Q: The target is a flavin reductase like domain-containing protein: MDTKALRQALGGFATGVCVITAPDMDHVDGHIVGMTANSFSSVSLAPALVQWCLDLKAHRYAVYAQAPKFGINILSGSQEALSRRFARENAHIIPEEGLISPLHPLRLNNVAAFLACDLYEARMLGDHLVIVGEITHFEADPAQGGLTFFRGKYGQIGALS
The starting design is a 93-residue minibinder: GRRVKVDVIKLRIRDPETGEEYDVTIVIFESKGPPFRENDPSSGRDGFVIIFFPSEERSEPDVVPIDADRDLIEKIKENAEEVVREVLEELRR

Folding the sequences together gives this model.
Amino acid sequence: MDTKALRQALGGFATGVCVITAPDMDHVDGHIVGMTANSFSSVSLAPALVQWCLDLKAHRYAVYAQAPKFGINILSGSQEALSRRFARENAHIIPEEGLISPLHPLRLNNVAAFLACDLYEARMLGDHLVIVGEITHFEADPAQGGLTFFRGKYGQIGALS
Amino acid sequence: GRRVKVDVIKLRIRDPETGEEYDVTIVIFESKGPPFRENDPSSGRDGFVIIFFPSEERSEPDVVPIDADRDLIEKIKENAEEVVREVLEELRR
């Protein structure tokens, strides 16, 4: 299978962009880690379930794989730089940076929506761990536009139609 | 309700030949729910285990996924170091 051609085909499905946040249970200072993902989808409203897919080759995948609680931070249209940062290898969020919202320990500032999740189910499927979370708390900012990803390019949606 | 219980076991393994110590993390995903359907062969699976080893070539650990029944899960919980050493021996082949 030509993996490059497959990725190009999959990129034809425009997505939002999120940052998955989790506590680094292995770090003595209790750091929060974040990882950019575009595999988010809703699963159910009752119970309130969502999913995302963790690449087992991703940096710090062990922290995410073992996390009993995590956040899904749906990025606003102005947050391309934040997305690029958490797609790179240096994923720790240092408290002095002021990126974490005072509203929740796993919530990033200025996001379009935030979902606090408890781990509900996980399945190993191919080279990814499919992680299902049950939403325990959520916030949305309907005034924010959304960051998008399409064919390897960032975009945004600001105006509603 | 949660359908999976997650347990984490952390080990420090000493290589008996070199004396070098390295960290291994085991994440155990146990199914807690009843079978969803009697005719679904995946229904009622006991779980799976992911073992993380230090990589010689990368900063990220190597990942070893293992399907697990209750006997293996209990063996890991009771004697995790023995299971890890057995897995390491298989990987060195």
How does it sit?

A: All structures and binding effects here are computed, not measured. The binder lays a sheet against the target. Its Arg3 and Val4 pair backbones with target Tyr120, while Phe29, Phe48 and Ile50 cover a patch around target Ala122, Met124 and Leu129. Binder Val8, Val27 and Phe52 meet a target helix bearing Tyr61, Ala62 and Gln66, and binder Lys10 forms a salt bridge with target Asp26.

Q: Round one puts arginine in place of the binder's Lys10. Does that favour or disfavour binding?

A: It is predicted to do neither. Arginine keeps the positive charge and the salt bridge to target Asp26. The hydrogen bond to target Gln66 goes, as does one between binder Arg3 and target Tyr120, at no evident cost. The start remains the working design.

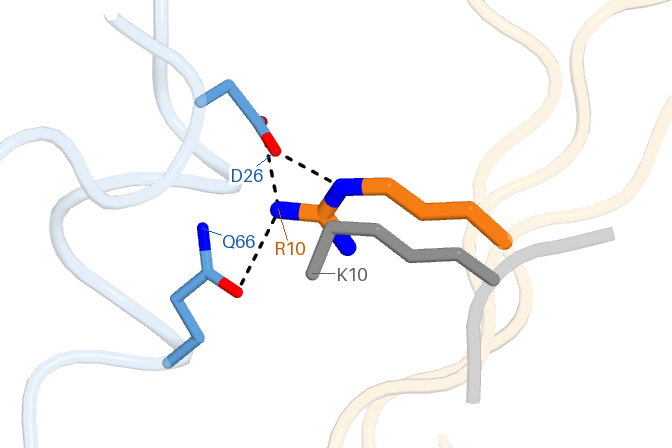
Arginine (orange) in place of Lys10 (gray), with target Asp26 and Gln66 in blue. Here and below, any dashes link polar atoms that lie close in one sampled model; the text goes by what most predictions agree on, which may be fewer bonds.

Q: Is binding diminished with tyrosine in place of both Arg3 and Lys10, and valine in place of Pro61?

A: Yes, predicted binding is diminished, so the changes are dropped. The variant has no reliable placement on the target. Losing the salt bridge to target Asp26 may contribute, but the three effects cannot be separated.

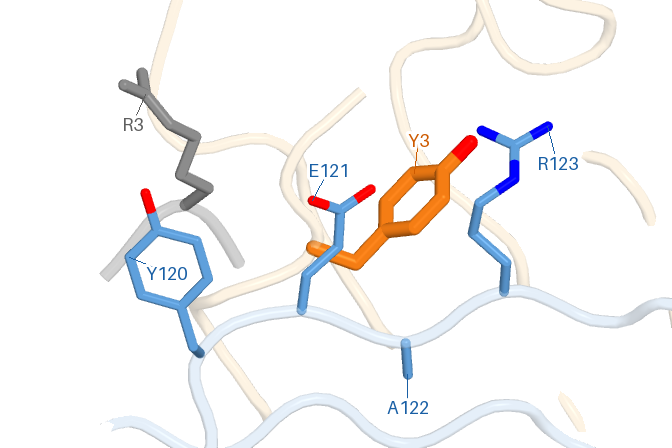
Tyrosine in place of Arg3, overlaid on the earlier pose, with target Tyr120 to Arg123.

Q: Will the target be bound less tightly with threonine in place of Asp7, phenylalanine in place of Tyr22 and arginine in place of Lys77?

A: No, about equally tightly, as modelled. None of these positions keeps contact with the target before or after, and the working design stands.

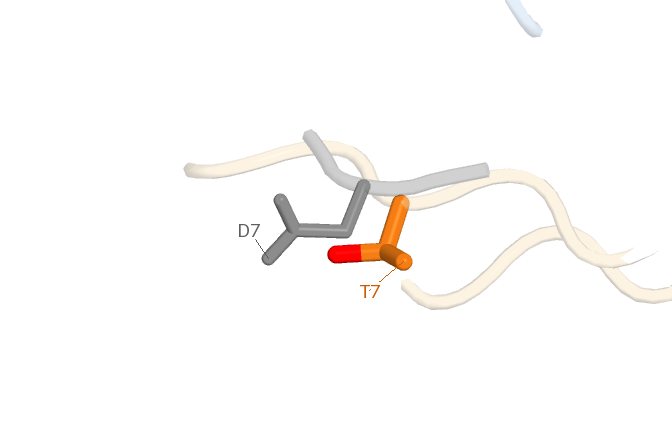
Threonine in place of Asp7, with no target residue near enough to draw.

Q: Tighter or looser with serine in place of Glu60?

A: Neither, really, by prediction, so it is not kept. This loop glutamate only grazes target Lys57 to His59, and serine makes no lasting contact. Elsewhere, binder Phe29 gains contact with target Ala65, while binder Val63 leaves target Tyr61.

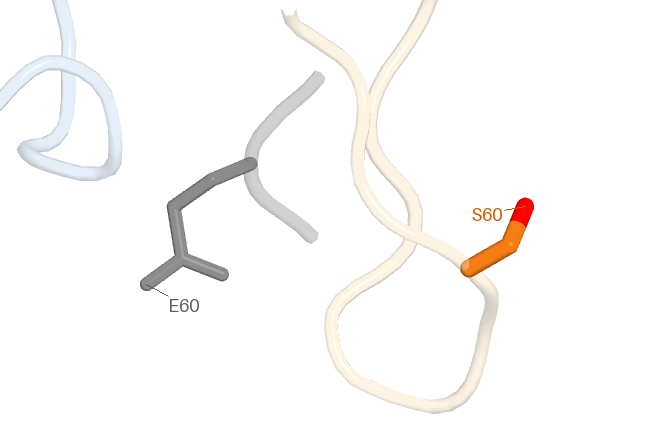
Serine in place of Glu60, the old binder overlaid on the new pose, with no target residue nearby.

Q: Is the binder improved by aspartate in place of both Phe29 and Pro61, and leucine in place of Glu60?

A: It appears not; predicted binding worsens greatly, and the set is discarded. No dependable pose emerges. Binder Phe29 normally rests on target Ala122, and burying a charge there is plausibly costly, though the loop changes may also matter.

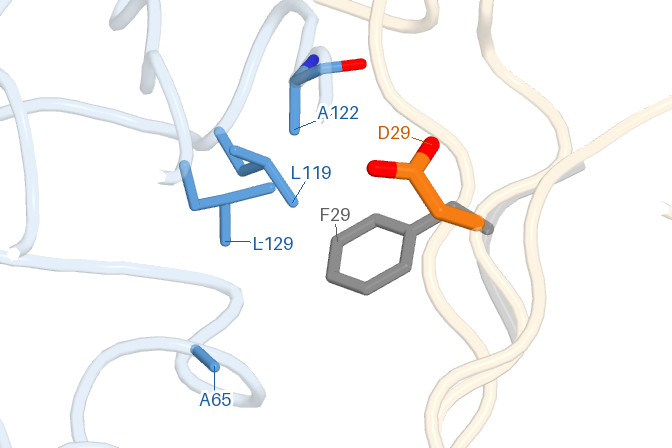
Aspartate in place of Phe29, overlaid on the earlier pose, with target Ala65, Leu119, Ala122 and Leu129.

Q: True or false: tyrosine in place of Ile50, isoleucine in place of Phe52 and leucine in place of Pro61 would boost affinity.

A: False; computed affinity goes down, and the working design stays. Binder Ile50 lies against target Met124 and Leu129, and binder Phe52 against the target helix. Tyrosine might crowd that nonpolar patch, but the variant's placement is uncertain and no single change can be blamed.

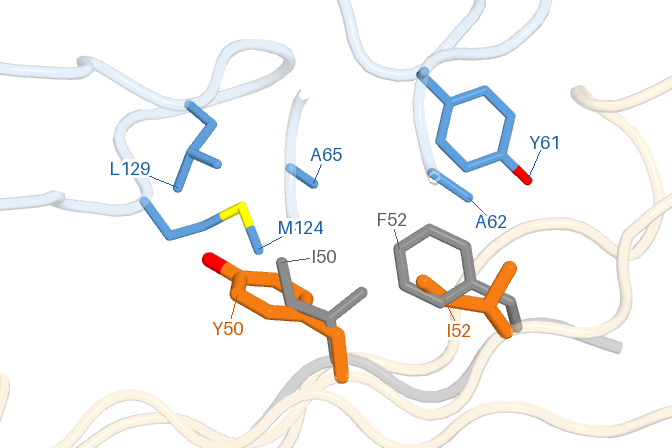
Tyrosine in place of Ile50 and isoleucine in place of Phe52, overlaid on the earlier pose, with target Tyr61, Ala62, Met124 and Leu129.

Q: Does valine in place of Phe52, alone, favour or disfavour binding?

A: It favours predicted binding and joins the working design. This third-strand position keeps target Ala62 but gives up target Tyr61, and binder Arg3 loses a hydrogen bond to target Tyr120. Binder Thr25 now reaches target Ala62 too, suggesting that a smaller side chain lets the sheet settle against the helix.

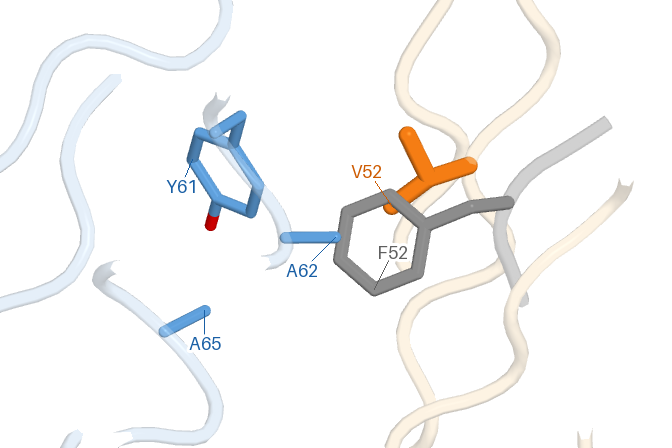
Valine in place of Phe52, with target Tyr61, Ala62 and Ala65.

Q: Is binding diminished with valine in place of Lys10?

A: Yes, sharply, in the prediction, so lysine stays. The variant finds no convincing pose. Short, uncharged valine cannot form the salt bridge to target Asp26, which probably explains why it fails where arginine is tolerated.

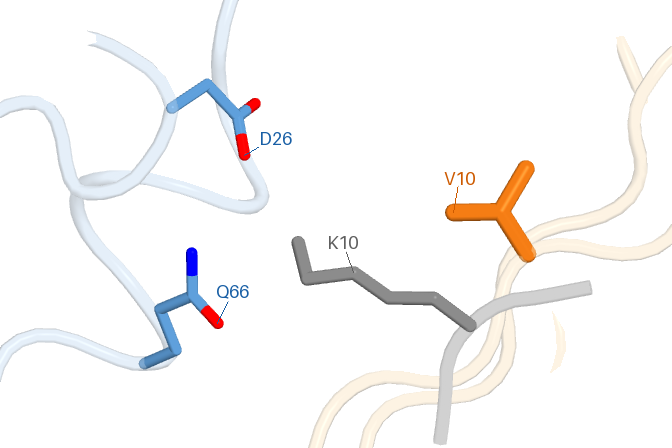
Valine in place of Lys10, with target Asp26 and Gln66.

Q: Will the target be held less tightly with glutamate in place of Gly1, asparagine in place of Lys10 and tryptophan in place of Phe48?

A: Yes, far less tightly, as computed, and none is kept. With no trustworthy pose, the reasons are inferred: asparagine removes the charge facing target Asp26, and tryptophan may overfill the space against target Ala122, Arg123, Met124 and Leu129. Binder Gly1 has little contact to lose.

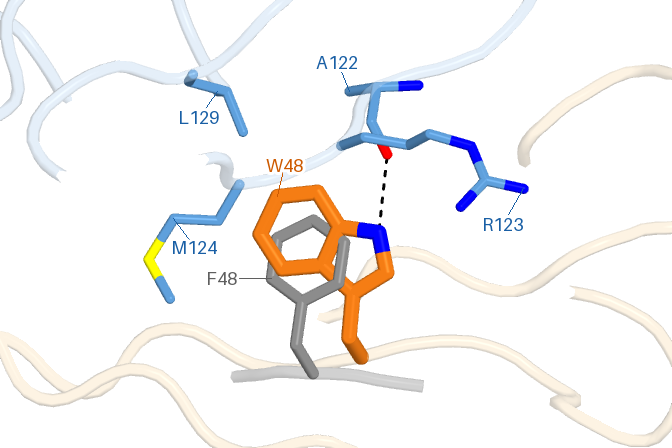
Tryptophan in place of Phe48, with target Ala122, Arg123, Met124 and Leu129.

Q: Tighter or looser with glutamine in place of Val6?

A: Tighter, by prediction, and it is carried forward. Valine on this first strand only brushes target Leu119. The longer glutamine lies along target Gln66 and Leu119 and hydrogen-bonds to the backbone of target Ala65, so both reach and polarity seem useful. Binder Lys10 also regains its hydrogen bond to target Gln66, and binder Val27 meets target Ala65.

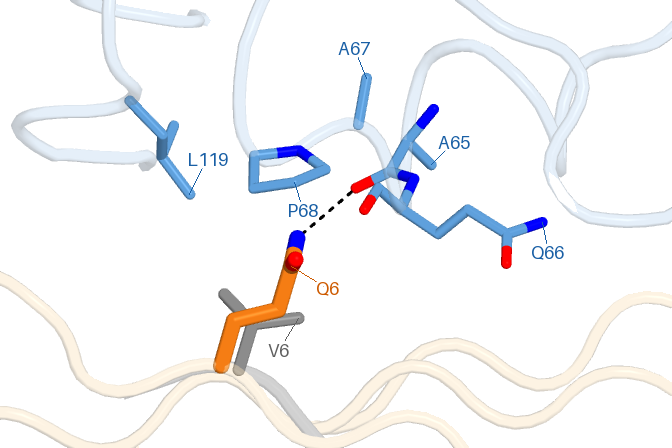
Glutamine in place of Val6, with target Ala65 to Pro68 and Leu119.

Q: Is the binder improved by tyrosine in place of Phe29 and lysine in place of both Glu60 and Val63?

A: It appears not; modelled binding worsens, and the changes are dropped. Binder Tyr29 hydrogen-bonds to the target backbone at Ala65, and binder Lys63 does so at target Leu56 and Ala58. However, position 29 loses target Leu129 and position 60 loses target Lys57. The new bonds may not repay the cost of stripping water from polar groups.

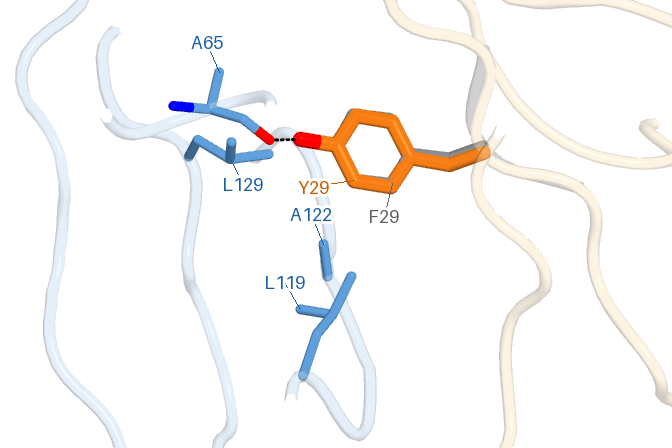
Tyrosine in place of Phe29, with target Ala65, Leu119, Ala122 and Leu129.

Q: True or false: proline in place of Arg2, valine in place of Gln6 and alanine in place of Pro65 would boost affinity.

A: False; expected affinity falls, leaving the working design as it is. Position 2 still just skims the target, and binder Ala65 keeps proline's contact with target Met124. The likeliest cause is valine, which undoes the hydrogen bonds gained with glutamine.

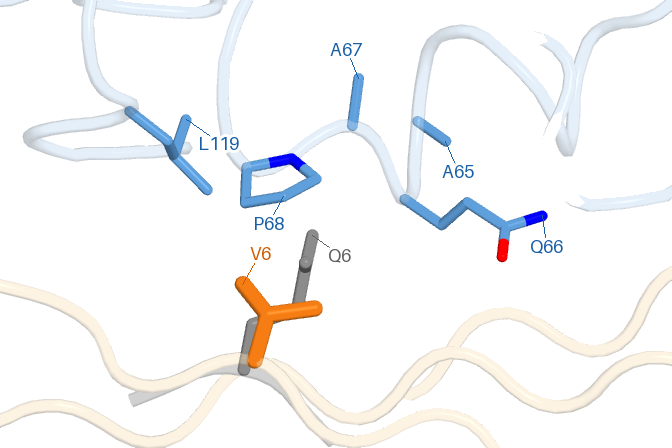
Valine in place of Gln6, with target Ala65 to Pro68 and Leu119.

Q: Do proline in place of Arg2, threonine in place of Asp23 and asparagine in place of Pro35 favour or disfavour binding?

A: They favour it in the prediction, and all are kept. Binder Pro2 rests on target Tyr120, which arginine hardly reaches, and proline often suits aromatic rings. The other two make no stable target contact, but this round cannot credit proline alone.

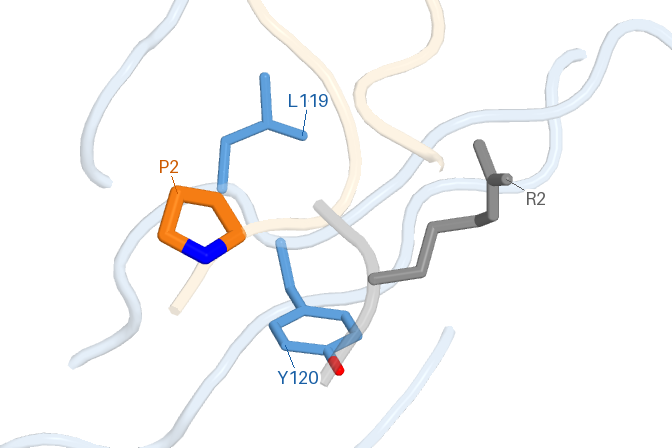
Proline in place of Arg2, the old binder overlaid on the new pose, with target Leu119 and Tyr120.

Q: Is binding diminished with leucine in place of Phe29?

A: Yes, predicted binding drops steeply, so phenylalanine stays. Its ring presses against target Ala122 and Leu129, whereas leucine only grazes target Leu119 and Ala122. Binder Gln6 also shifts its hydrogen bond from target Ala65 to Gln66. Being nonpolar seems insufficient here without the ring's size and shape.

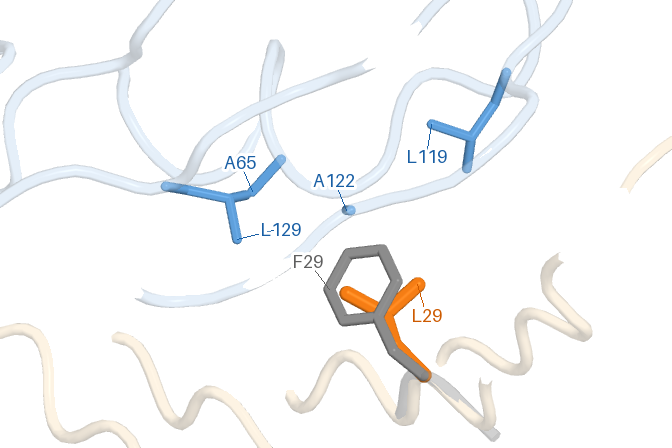
Leucine in place of Phe29, with target Ala65, Leu119, Ala122 and Leu129.

Q: Will the target be bound less tightly with arginine in place of Thr25?

A: Yes, much less tightly, as modelled, and threonine is retained. It sits on the second strand against target Ala62. The variant has no credible pose, perhaps because a long, charged side chain cannot fit so near the helix.

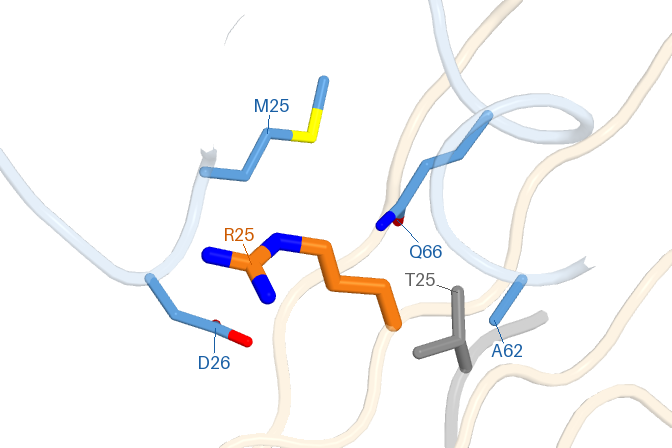
Arginine in place of Thr25, with target Met25, Asp26, Ala62 and Gln66.

Q: Tighter or looser with aspartate in place of Asn39 and glutamate in place of both Pro54 and Asp71?

A: Tighter, by prediction, and all three enter the working design. None of the old residues holds the target, and of the new ones only Glu54 brushes it, at target His59 and Ala62. Binder Ser31 gains a hydrogen bond to target Glu121, while binder Ser59 loses packing against target His59. These contacts do not clearly explain the gain.

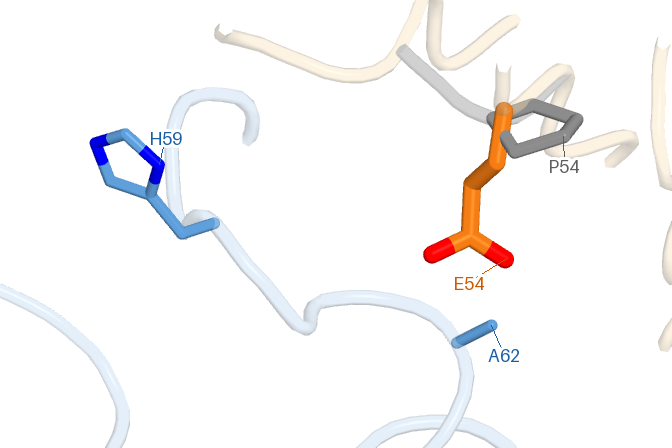
Glutamate in place of Pro54, with target His59 and Ala62.

Q: Which design is best overall?

A: The one from that round: GPRVKQDVIKLRIRDPETGEEYTVTIVIFESKGPNFREDDPSSGRDGFVIIVFESEERSEPDVVPIDADRELIEKIKENAEEVVREVLEELRR
It carries Pro2, Gln6, Thr23, Asn35, Asp39, Val52, Glu54 and Glu71. Its predicted binding is far better than the start's, and its interface is modelled with confidence.

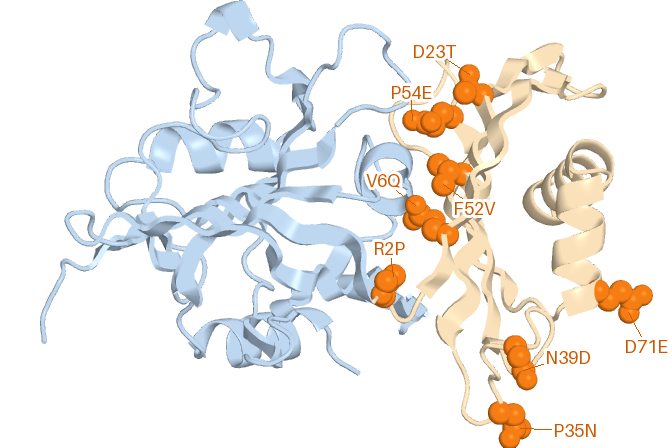
The final complex, with the target pale blue, the binder pale orange and the changed side chains as orange spheres.

Q: What does this target want from a binder?

A: The predictions favour a sheet with a nonpolar centre: binder Phe29, Phe48 and Ile50 over the target patch around Ala122, Met124 and Leu129, beside backbone pairing from binder Arg3 and Val4 to target Tyr120. Opposite target Ala62, they favour compact side chains, such as binder Thr25 and Val52. At the polar edge, they favour glutamine at binder position 6, reaching the backbone of target Ala65, and lysine or arginine at position 10 for target Asp26. Proline at position 2 may help, though it is never tried alone.

They disfavour removing the charge at binder position 10, shrinking the ring at 29 or putting arginine at 25. Polar replacements at 29 also fare poorly, though only alongside other changes.